# A nanobody at the helical face of VapC

A histidine stood out on the surface of the bacterial ribonuclease VapC, with a hydrophobic patch beside it and charged residues farther off. A nanobody was mutated against this site. All structures and changes in binding described here were computed, and none was measured.

Target: MIVVDTNVLVRLLVDDPGSGEQVRTARTRVKHAKQVFVPQVVQAETVWVLESAYGLDKTTIISILEHLARNQAFVLQHEASHQKALSAYRKGSADFADYLIWAQCEAAGHPLLTFDRRLARTAGVIGLGP

Starting nanobody: QVQLQESGGGLVQPGGSLRLSCAASGRTFSFYSMSWFRQAPGKEREFVAVALPSGGRTFYADSVQGRFTVSRDDAKNTVYLQMNSLKPEDTAVYYCAIGLALLWDLEPLYWGQGTQVTVSA

Computed backbone of the complex, before any changes:
Amino acid sequence: MIVVDTNVLVRLLVDDPGSGEQVRTARTRVKHAKQVFVPQVVQAETVWVLESAYGLDKTTIISILEHLARNQAFVLQHEASHQKALSAYRKGSADFADYLIWAQCEAAGHPLLTFDRRLARTAGVIGLGP
Amino acid sequence: QVQLQESGGGLVQPGGSLRLSCAASGRTFSFYSMSWFRQAPGKEREFVAVALPSGGRTFYADSVQGRFTVSRDDAKNTVYLQMNSLKPEDTAVYYCAIGLALLWDLEPLYWGQGTQVTVSA
């Protein structure tokens, strides 16, 4: 089992013509390892990179996240929180990282404070207003 | 529900050609790899070719390089395999598969039912 950072993971998810040698090396290591661990911070950062750098829409990003969770080669850190966050992300309008934070707060039994009115609509979240 | 439907298999003489098609339904796969695998009797399923998203970079198994061409039409949600200069050792059931872009052969997400290709005199 190996661990990937955001840059490695994104280059395996999105074809980028300028990175062919790096991609080939990463593929070889991932195939030999058979399993890949994905830290939860990498899950959050990957979504941001896919949105900001690659312009992928939310429907596509949800599809990628679902397929990462289903693929037996990937082991997602805090998988229960990932699934809870993904479910809320489908229904809400806040960022995926915000739903990961919320899911961790719920698992820890702690209230979440936010200035984000979109996130404040989520159960157990205290909105602080503008 | 996602479904993959292969077509175009059949019986062909050595040196002949076939074109396989695989139409995907249920959702769009423009951001995923679309690939071909094959399984000969008594053998493990092996990679043949892949068409990546984003302008159609392609990769081939060494055994088919220069003879087979993979292509895709994202508007039709379809991948094709043009097989030229066919040999008896190309005889297999050919499967299409959909996977993560650069990890097409690591736990493909969806598989087709397969189409038989037989190359014999």
């Amino acid at each position: 089992m190996i661990v990937v950072d955001t840059n490695v993971l994104v280059r395996l998810l999105v074809d980028d013509p300028g990175s062919g040698e790096q991609v080939r090396t990463a593929r070889t290591r991932v195939k030999h390892a058979k399993q890949v661990f994905v830290p939860q911070v990498v899950q959050a950062e990957t979504v941001w990179v896919l949105e900001s750098a690659y312009g992928l829409d939310k429907t596509t990003i949800i599809s990628i996240l679902e397929h990462l969770a289903r693929n037996q080669a990937f082991v997602l850190q805090h998988e229960a929180s990932h699934q809870k966050a993904l479910s809320a992300y489908r229904k809400g309008s806040a960022d995926f990282a915000d739903y990961l934070i919320w899911a961790q707060c719920e698992a820890a039994g702690h209230p979440l404070l936010t200035f984000d009115r979109r996130l404040a609509r989520t159960a157990g979240v205290i909105g602080l207003g503008p | 529900q996602v479904q993959l439907q292969e077509s175009g298999g059949g019986l062909v003489q050595p040196g002949g050609s076939l074109r396989l098609s695989c139409a995907a339904s249920g959702r769009t796969f423009s951001f995923y790899s679309m690939s071909w695998f094959r399984q000969a009797p008594g053998k493990e399923r092996e990679f043949v070719a892949v068409a990546l998203p984003s302008g159609g970079r392609t990769f081939y198994a060494d055994s088919v390089q220069g003879r087979f061409t993979v292509s895709r039409d994202d508007a039709k949600n379809t991948v094709y395999l043009q097989m030229n200069s066919l040999k008896p050792e190309d005889t297999a059931v050919y499967y299409c598969a959909i996977g993560l872009a650069l990890l097409w052969d690591l736990e493909p997400l969806y598989w087709g039912q397969g189409t038989q290709v037989t190359v014999s005199a």

Residues were numbered sequentially along each chain, not by an antibody scheme. Every mutation was in the nanobody, and each variant was built from and compared with the baseline, the best design up to that point.

## CDR3 across the helices

The variant p.Leu100Asn ranked far lower than the starting design. The nanobody's Leu100 had rested against the target's Leu13 and Phe74, whereas the variant could not be placed reliably. A small polar amide was probably a poor partner for those hydrophobic side chains.

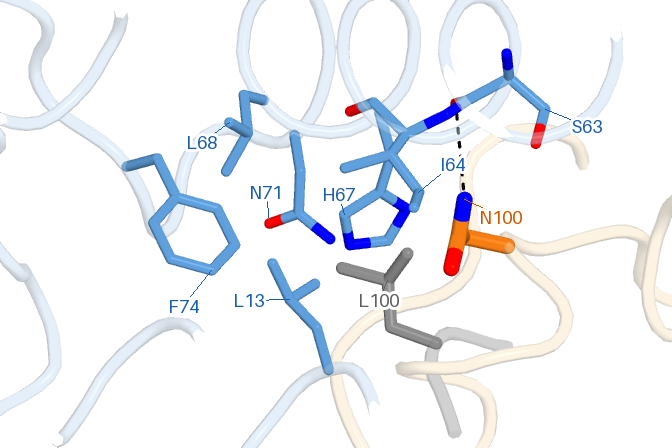
The p.Leu100Asn site near target Leu13 and Phe74, with the old side chain gray, the new one orange and target residues blue. Here and below, any dashes link polar atoms that lie close in one sampled model; the description keeps to bonds found in a majority of the models.

With p.Asp105Glu, the design was predicted to bind worse. Asp105 had formed salt bridges with the target's Arg27 and Lys31. Glutamate kept the charge and added a methylene, but with the variant's placement uncertain, the cost of that extra length went unexplained.

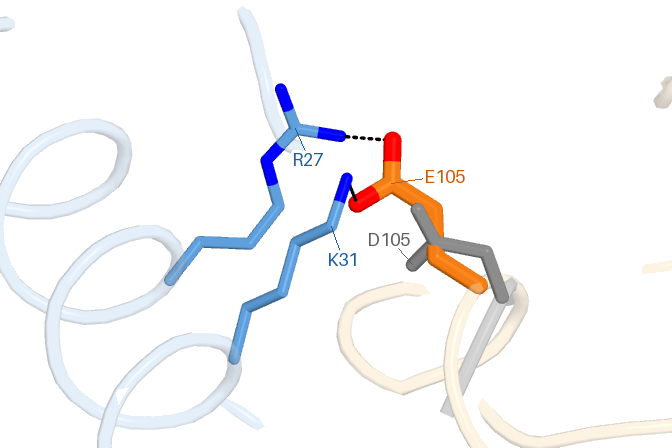
The p.Asp105Glu mutation beside target Arg27 and Lys31.

The combination p.Trp104Glu + p.Asp105Tyr + p.Glu107Leu also ranked lower. Trp104 had lain against the target's Arg27, next to the Asp105 salt bridges, and Glu107 had met the target's Asn71 through packing and a backbone hydrogen bond. Tyrosine could not supply aspartate's charge, but no dependable pose emerged and no single mutation could be blamed.

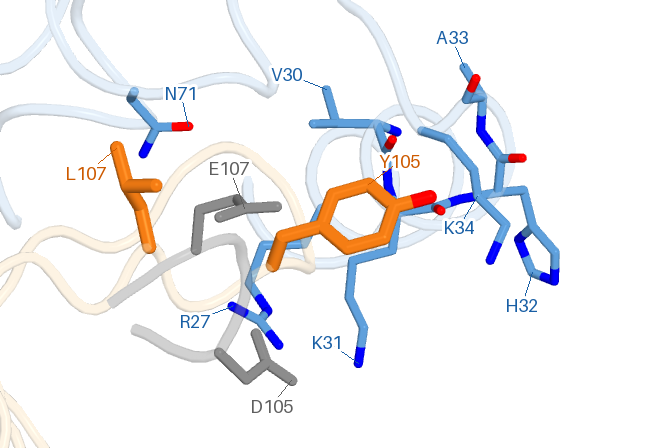
The p.Asp105Tyr and p.Glu107Leu mutations, overlaid on the baseline pose, with target Arg27, Lys31 and Asn71.

The mutation p.Tyr110Asn was predicted to be damaging. Tyr110 had hydrogen-bonded to the target's His67 and Arg70. Asparagine was polar too, but lacked the ring and its reach; this may have mattered, though the variant's position remained unclear.

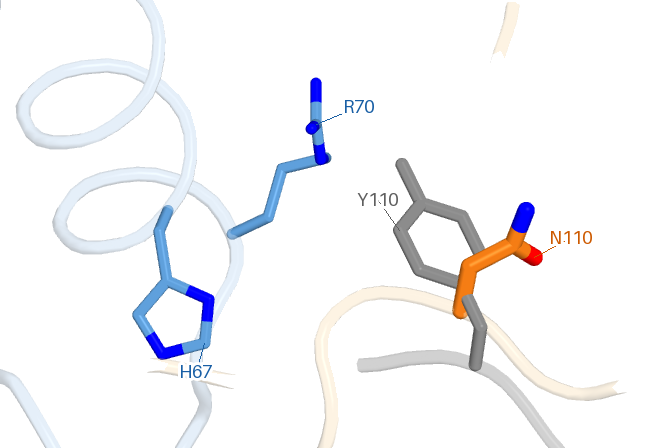
The p.Tyr110Asn mutation near target His67 and Arg70.

The modelled interface deteriorated sharply with p.Leu106Ala. Leu106 had touched the target's Ala73 and made a backbone hydrogen bond to its Asn71. Alanine could in principle keep that bond, so lost hydrophobic bulk was the likelier cause, although there was no trustworthy pose to confirm it.

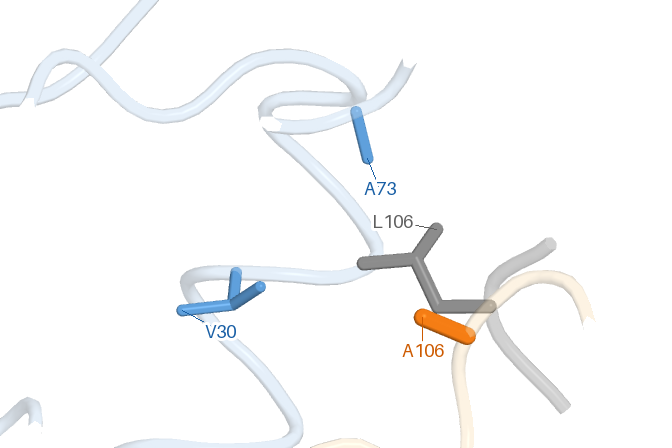
The p.Leu106Ala mutation, overlaid on the baseline pose, near target Val30 and Ala73.

## Around the target's Asp15 loop

In CDR2, p.Arg57Glu made binding less likely, by the model. Arg57 had formed a salt bridge with the target's Asp15. The variant found no settled position, but reversing the charge presumably exchanged attraction for repulsion. The starting design was still the baseline.

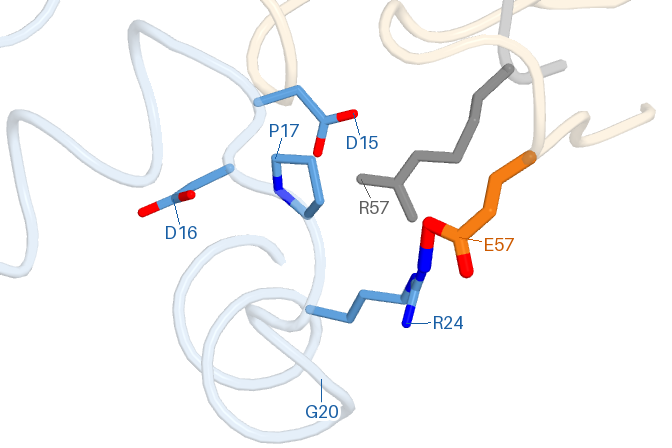
The p.Arg57Glu mutation near target Asp15, Asp16 and Arg24.

The variant p.Leu102Gln was predicted to bind better and became the baseline. Like leucine, Gln102 lay against the target's Leu12 and Val23 and used its backbone to bond with Leu12 and Arg27. It gave up contact with the target's Asp15 but added a hydrogen bond to the backbone of Val14, a residue the nanobody's Ala101 now touched. Glutamine seemed to suit this border, offering methylenes for packing and an amide for the loop.

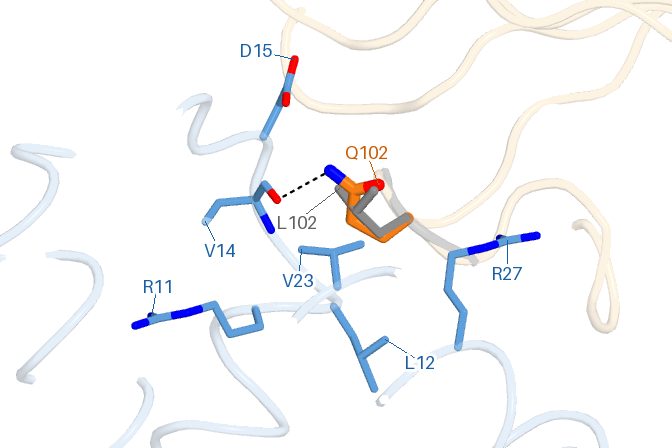
The p.Leu102Gln mutation among target Leu12, Val14, Asp15, Val23 and Arg27.

## The neighborhood of the target's His67

Built on that baseline, p.Tyr32Glu + p.Gln102Ser + p.Leu109Phe ranked far lower. Tyr32 had hydrogen-bonded to the target's Ser63 and His67, and Leu109 had leaned on the same histidine. Serine was probably too short to reproduce the Gln102 side-chain contacts, but without a reliable pose the three effects could not be separated.

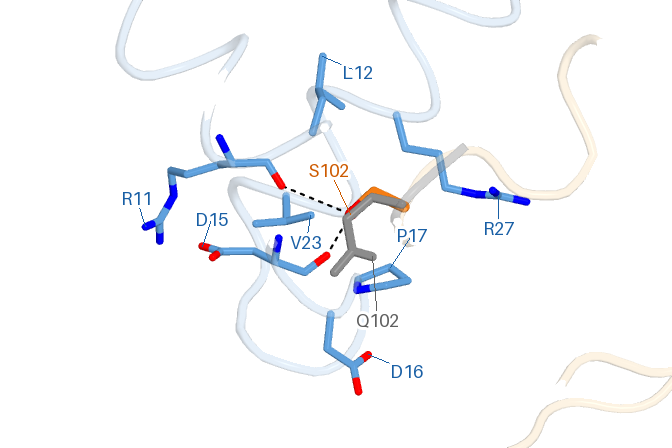
The p.Gln102Ser mutation near target Leu12, Asp15, Val23 and Arg27.

The CDR1 pair p.Phe31Gly + p.Tyr32Ala was predicted to be advantageous and was carried forward. Phe31 had covered the target's Leu56 and Thr60; Gly31 only grazed its Leu13, Thr60 and Ile64, and Ala32 just brushed His67. The nanobody's Arg27 lost its hydrogen bond to target Ser63, and Tyr110 left His67.

In exchange, the nanobody's Ser30 bonded to target Thr60, Arg57 gained a backbone hydrogen bond to Asp15, and Leu100 gained packing with Phe74. Removing two rings may have let the nanobody settle more comfortably, though neither mutation was tested alone.

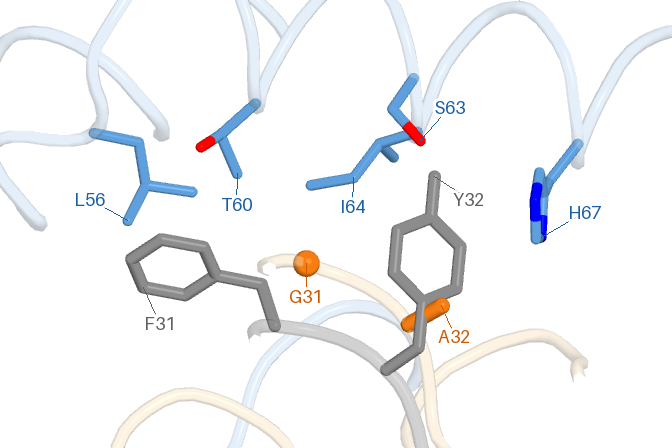
The p.Phe31Gly and p.Tyr32Ala mutations facing target Leu56, Thr60, Ser63, Ile64 and His67.

On this baseline, p.Tyr110Asn was predicted to be severely damaging. Asn110 kept the hydrogen bond to the target's Arg70, so that bond alone was evidently not enough. Elsewhere, Leu106 lost its backbone bond to target Asn71. The nanobody's Thr28 met target Thr59, and its Arg27 pressed against Glu66 while approaching the like-charged Arg90. The tyrosine may have helped seat the whole interface.

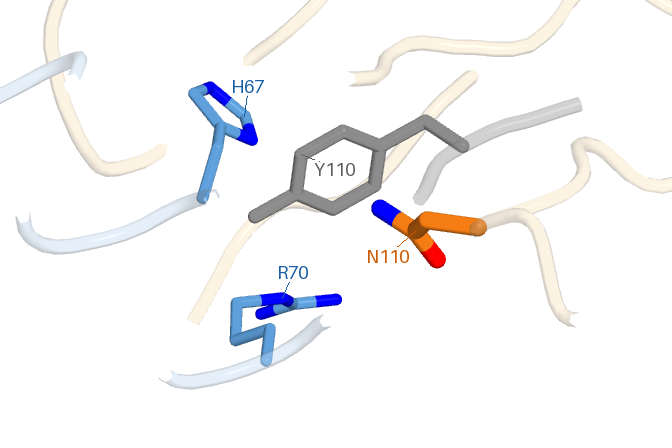
The p.Tyr110Asn mutation on the Gly31/Ala32 baseline, with target His67 and Arg70.

The variant p.Leu100Tyr ranked far lower. Leu100 had by now nestled among the target's His67, Leu68, Asn71 and Phe74. Tyr100 instead met Leu13, Ile64 and His67, hydrogen-bonding to the last, and the nanobody shifted. Tyr110 gained a bond to target Ser63, but the nanobody's Arg27, Ser30 and Leu52 lost their respective links to Glu66, Thr60 and Asp15. In this setting, the ring apparently imposed a move that it did not repay.

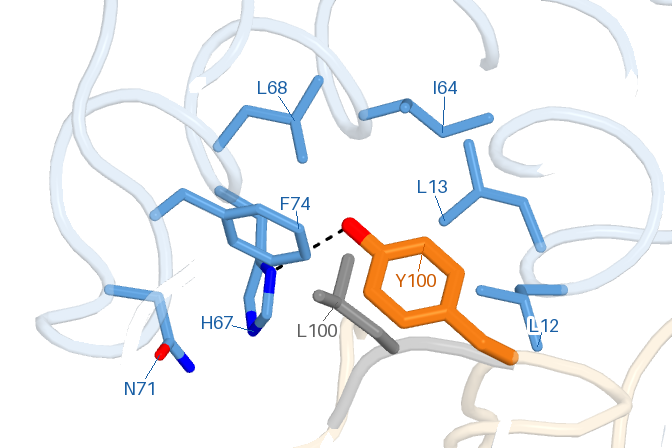
The p.Leu100Tyr mutation among target Leu13, Ile64, His67, Leu68 and Phe74.

## Between the Asp15 loop and the helices

The modelled interface deteriorated with p.Arg57Tyr. Arg57 had held the target's Asp15 by a salt bridge and a backbone hydrogen bond, whereas Tyr57 only skimmed its Pro17. The nanobody's Pro53 and Ser54 picked up contacts with Asp15, but these seemingly did not replace the charge pair.

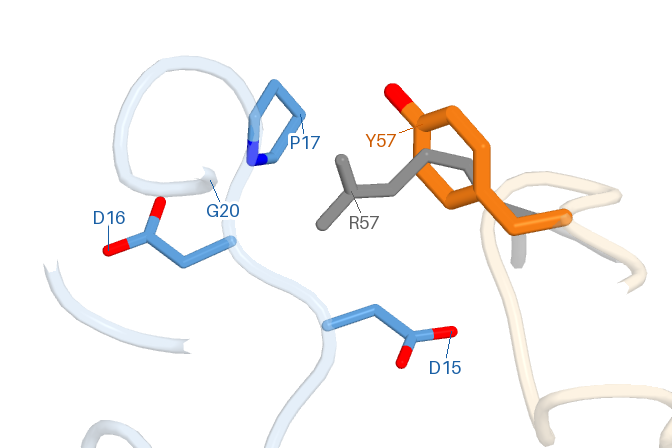
The p.Arg57Tyr mutation near target Asp15, Asp16 and Pro17.

The combination p.Gly31Val + p.Ala32Phe + p.Leu100Tyr was predicted to bind better and became the baseline. Where glycine and alanine had made only glancing contact, Val31 now lay against the target's Val14 and Asp15, with a backbone-to-backbone bond to the latter, and Phe32 covered its Val14, Leu56, Thr60 and Ile64. Tyr100 again met target Leu13, Ile64 and His67 and bonded to the histidine, this time also reaching Phe74.

The nanobody shifted, losing the same links from its Arg27, Ser30 and Leu52 as with p.Leu100Tyr alone. Pro53 and Ser54 engaged target Asp15, while Arg57 ended up near the like-charged Arg24. The larger CDR1 side chains plausibly made the shift worthwhile by filling hydrophobic space, although the share of each was unknown.

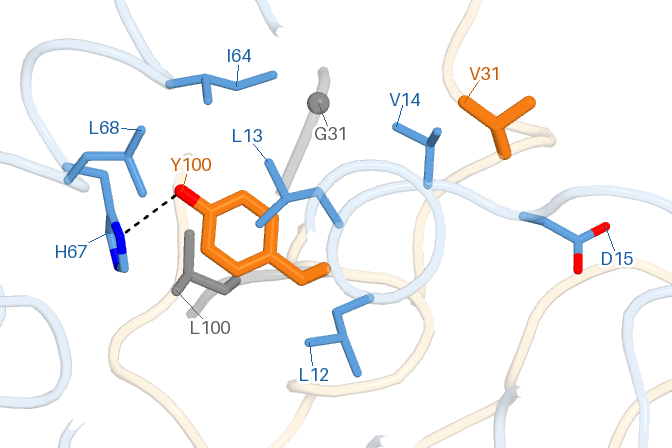
The p.Gly31Val and p.Leu100Tyr mutations with target Leu13, Val14, Asp15, Ile64 and His67.

The variant p.Arg27Asn + p.Val31Ala + p.Gln102Asp was far less likely to bind, by the model. The nanobody's Arg27 had had no consistent partner, and Asn27 gained hydrogen bonds to target Asp57 and Thr60. However, Ala31 held only the target's Asp15, losing Val14, and Phe32 lost Thr60. Asp102 kept glutamine's contacts but brought a charge against target Leu12 and Val23. Thinner packing, a partly buried charge, or both could have been responsible.

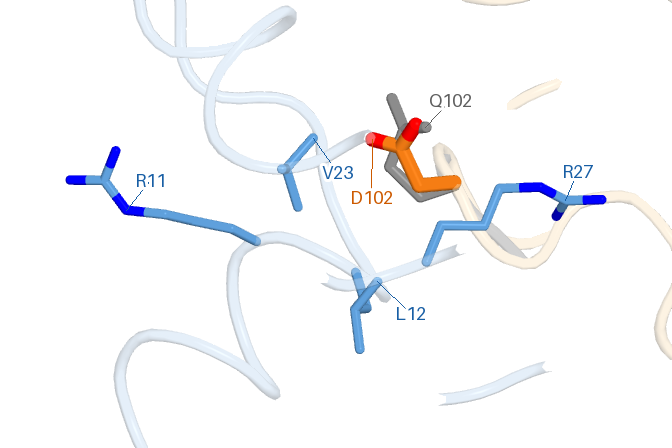
The p.Gln102Asp mutation near target Leu12, Val23 and Arg27.

With p.Pro53Tyr + p.Gln102Val + p.Asp105Glu, the design was predicted to bind much worse. Pro53 had sat against the target's Asp15, whereas Tyr53 made only faint contact with Asp15 and Pro17. Val102 kept its backbone bonds but traded packing with target Val23 for Arg27, and Glu105 retained both salt bridges. Ser54 lost its bond to target Asp15, Tyr100 left Phe74, and Tyr110 lost packing with Ser63. These scattered losses suggested a looser fit, traceable to no one mutation.

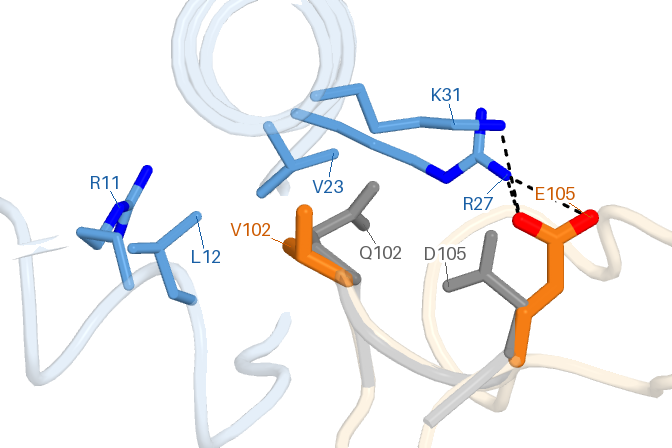
The p.Gln102Val and p.Asp105Glu mutations with target Leu12, Val23, Arg27 and Lys31.

## The interface as a whole

The best design carried p.Phe31Val + p.Tyr32Phe + p.Leu100Tyr + p.Leu102Gln. It ranked far higher than the start, and its interface was predicted with confidence.

Final nanobody: QVQLQESGGGLVQPGGSLRLSCAASGRTFSVFSMSWFRQAPGKEREFVAVALPSGGRTFYADSVQGRFTVSRDDAKNTVYLQMNSLKPEDTAVYYCAIGYAQLWDLEPLYWGQGTQVTVSA

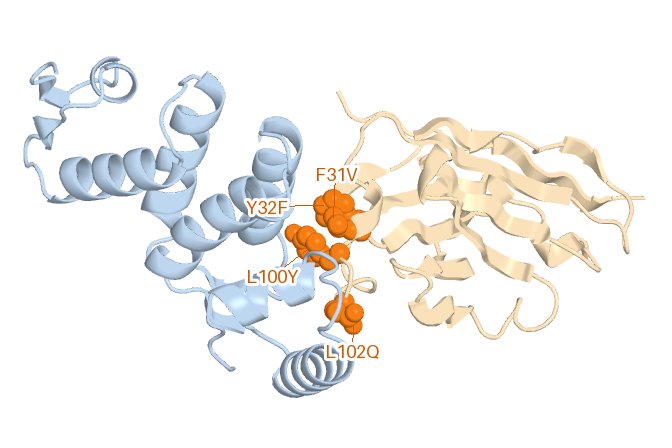
The whole final complex, with the target pale blue, the nanobody pale orange and side chains that differ from the start as orange spheres.

The predictions favored a hydrophobic center with polar anchors around it. Nanobody position 100 needed a substantial hydrophobic or aromatic side chain facing target Leu13, His67 and Phe74. Tyrosine was favored only together with Val31 and Phe32, which covered the target surface from Val14 to Ile64. Leu106 and Leu109 continued the packing around His67, and Tyr110 contributed a long aromatic side chain with a polar tip.

Backbone bonds from nanobody positions 31 and 101 to 103 fastened the target's stretch from Leu12 to Asp15, with glutamine preferred to leucine at 102. Aspartate at 105 was the favored partner for target Arg27 and Lys31. Arginine at 57 outranked glutamate and tyrosine while it paired with target Asp15, a role it no longer had in the final pose.

The predictions argued against asparagine at nanobody positions 100 and 110, alanine at 106, and lengthening or neutralizing Asp105, though neutralizing it was tried only in combination. Above all, they favored choosing positions 31, 32 and 100 together, since the same tyrosine fared very differently with different CDR1 partners.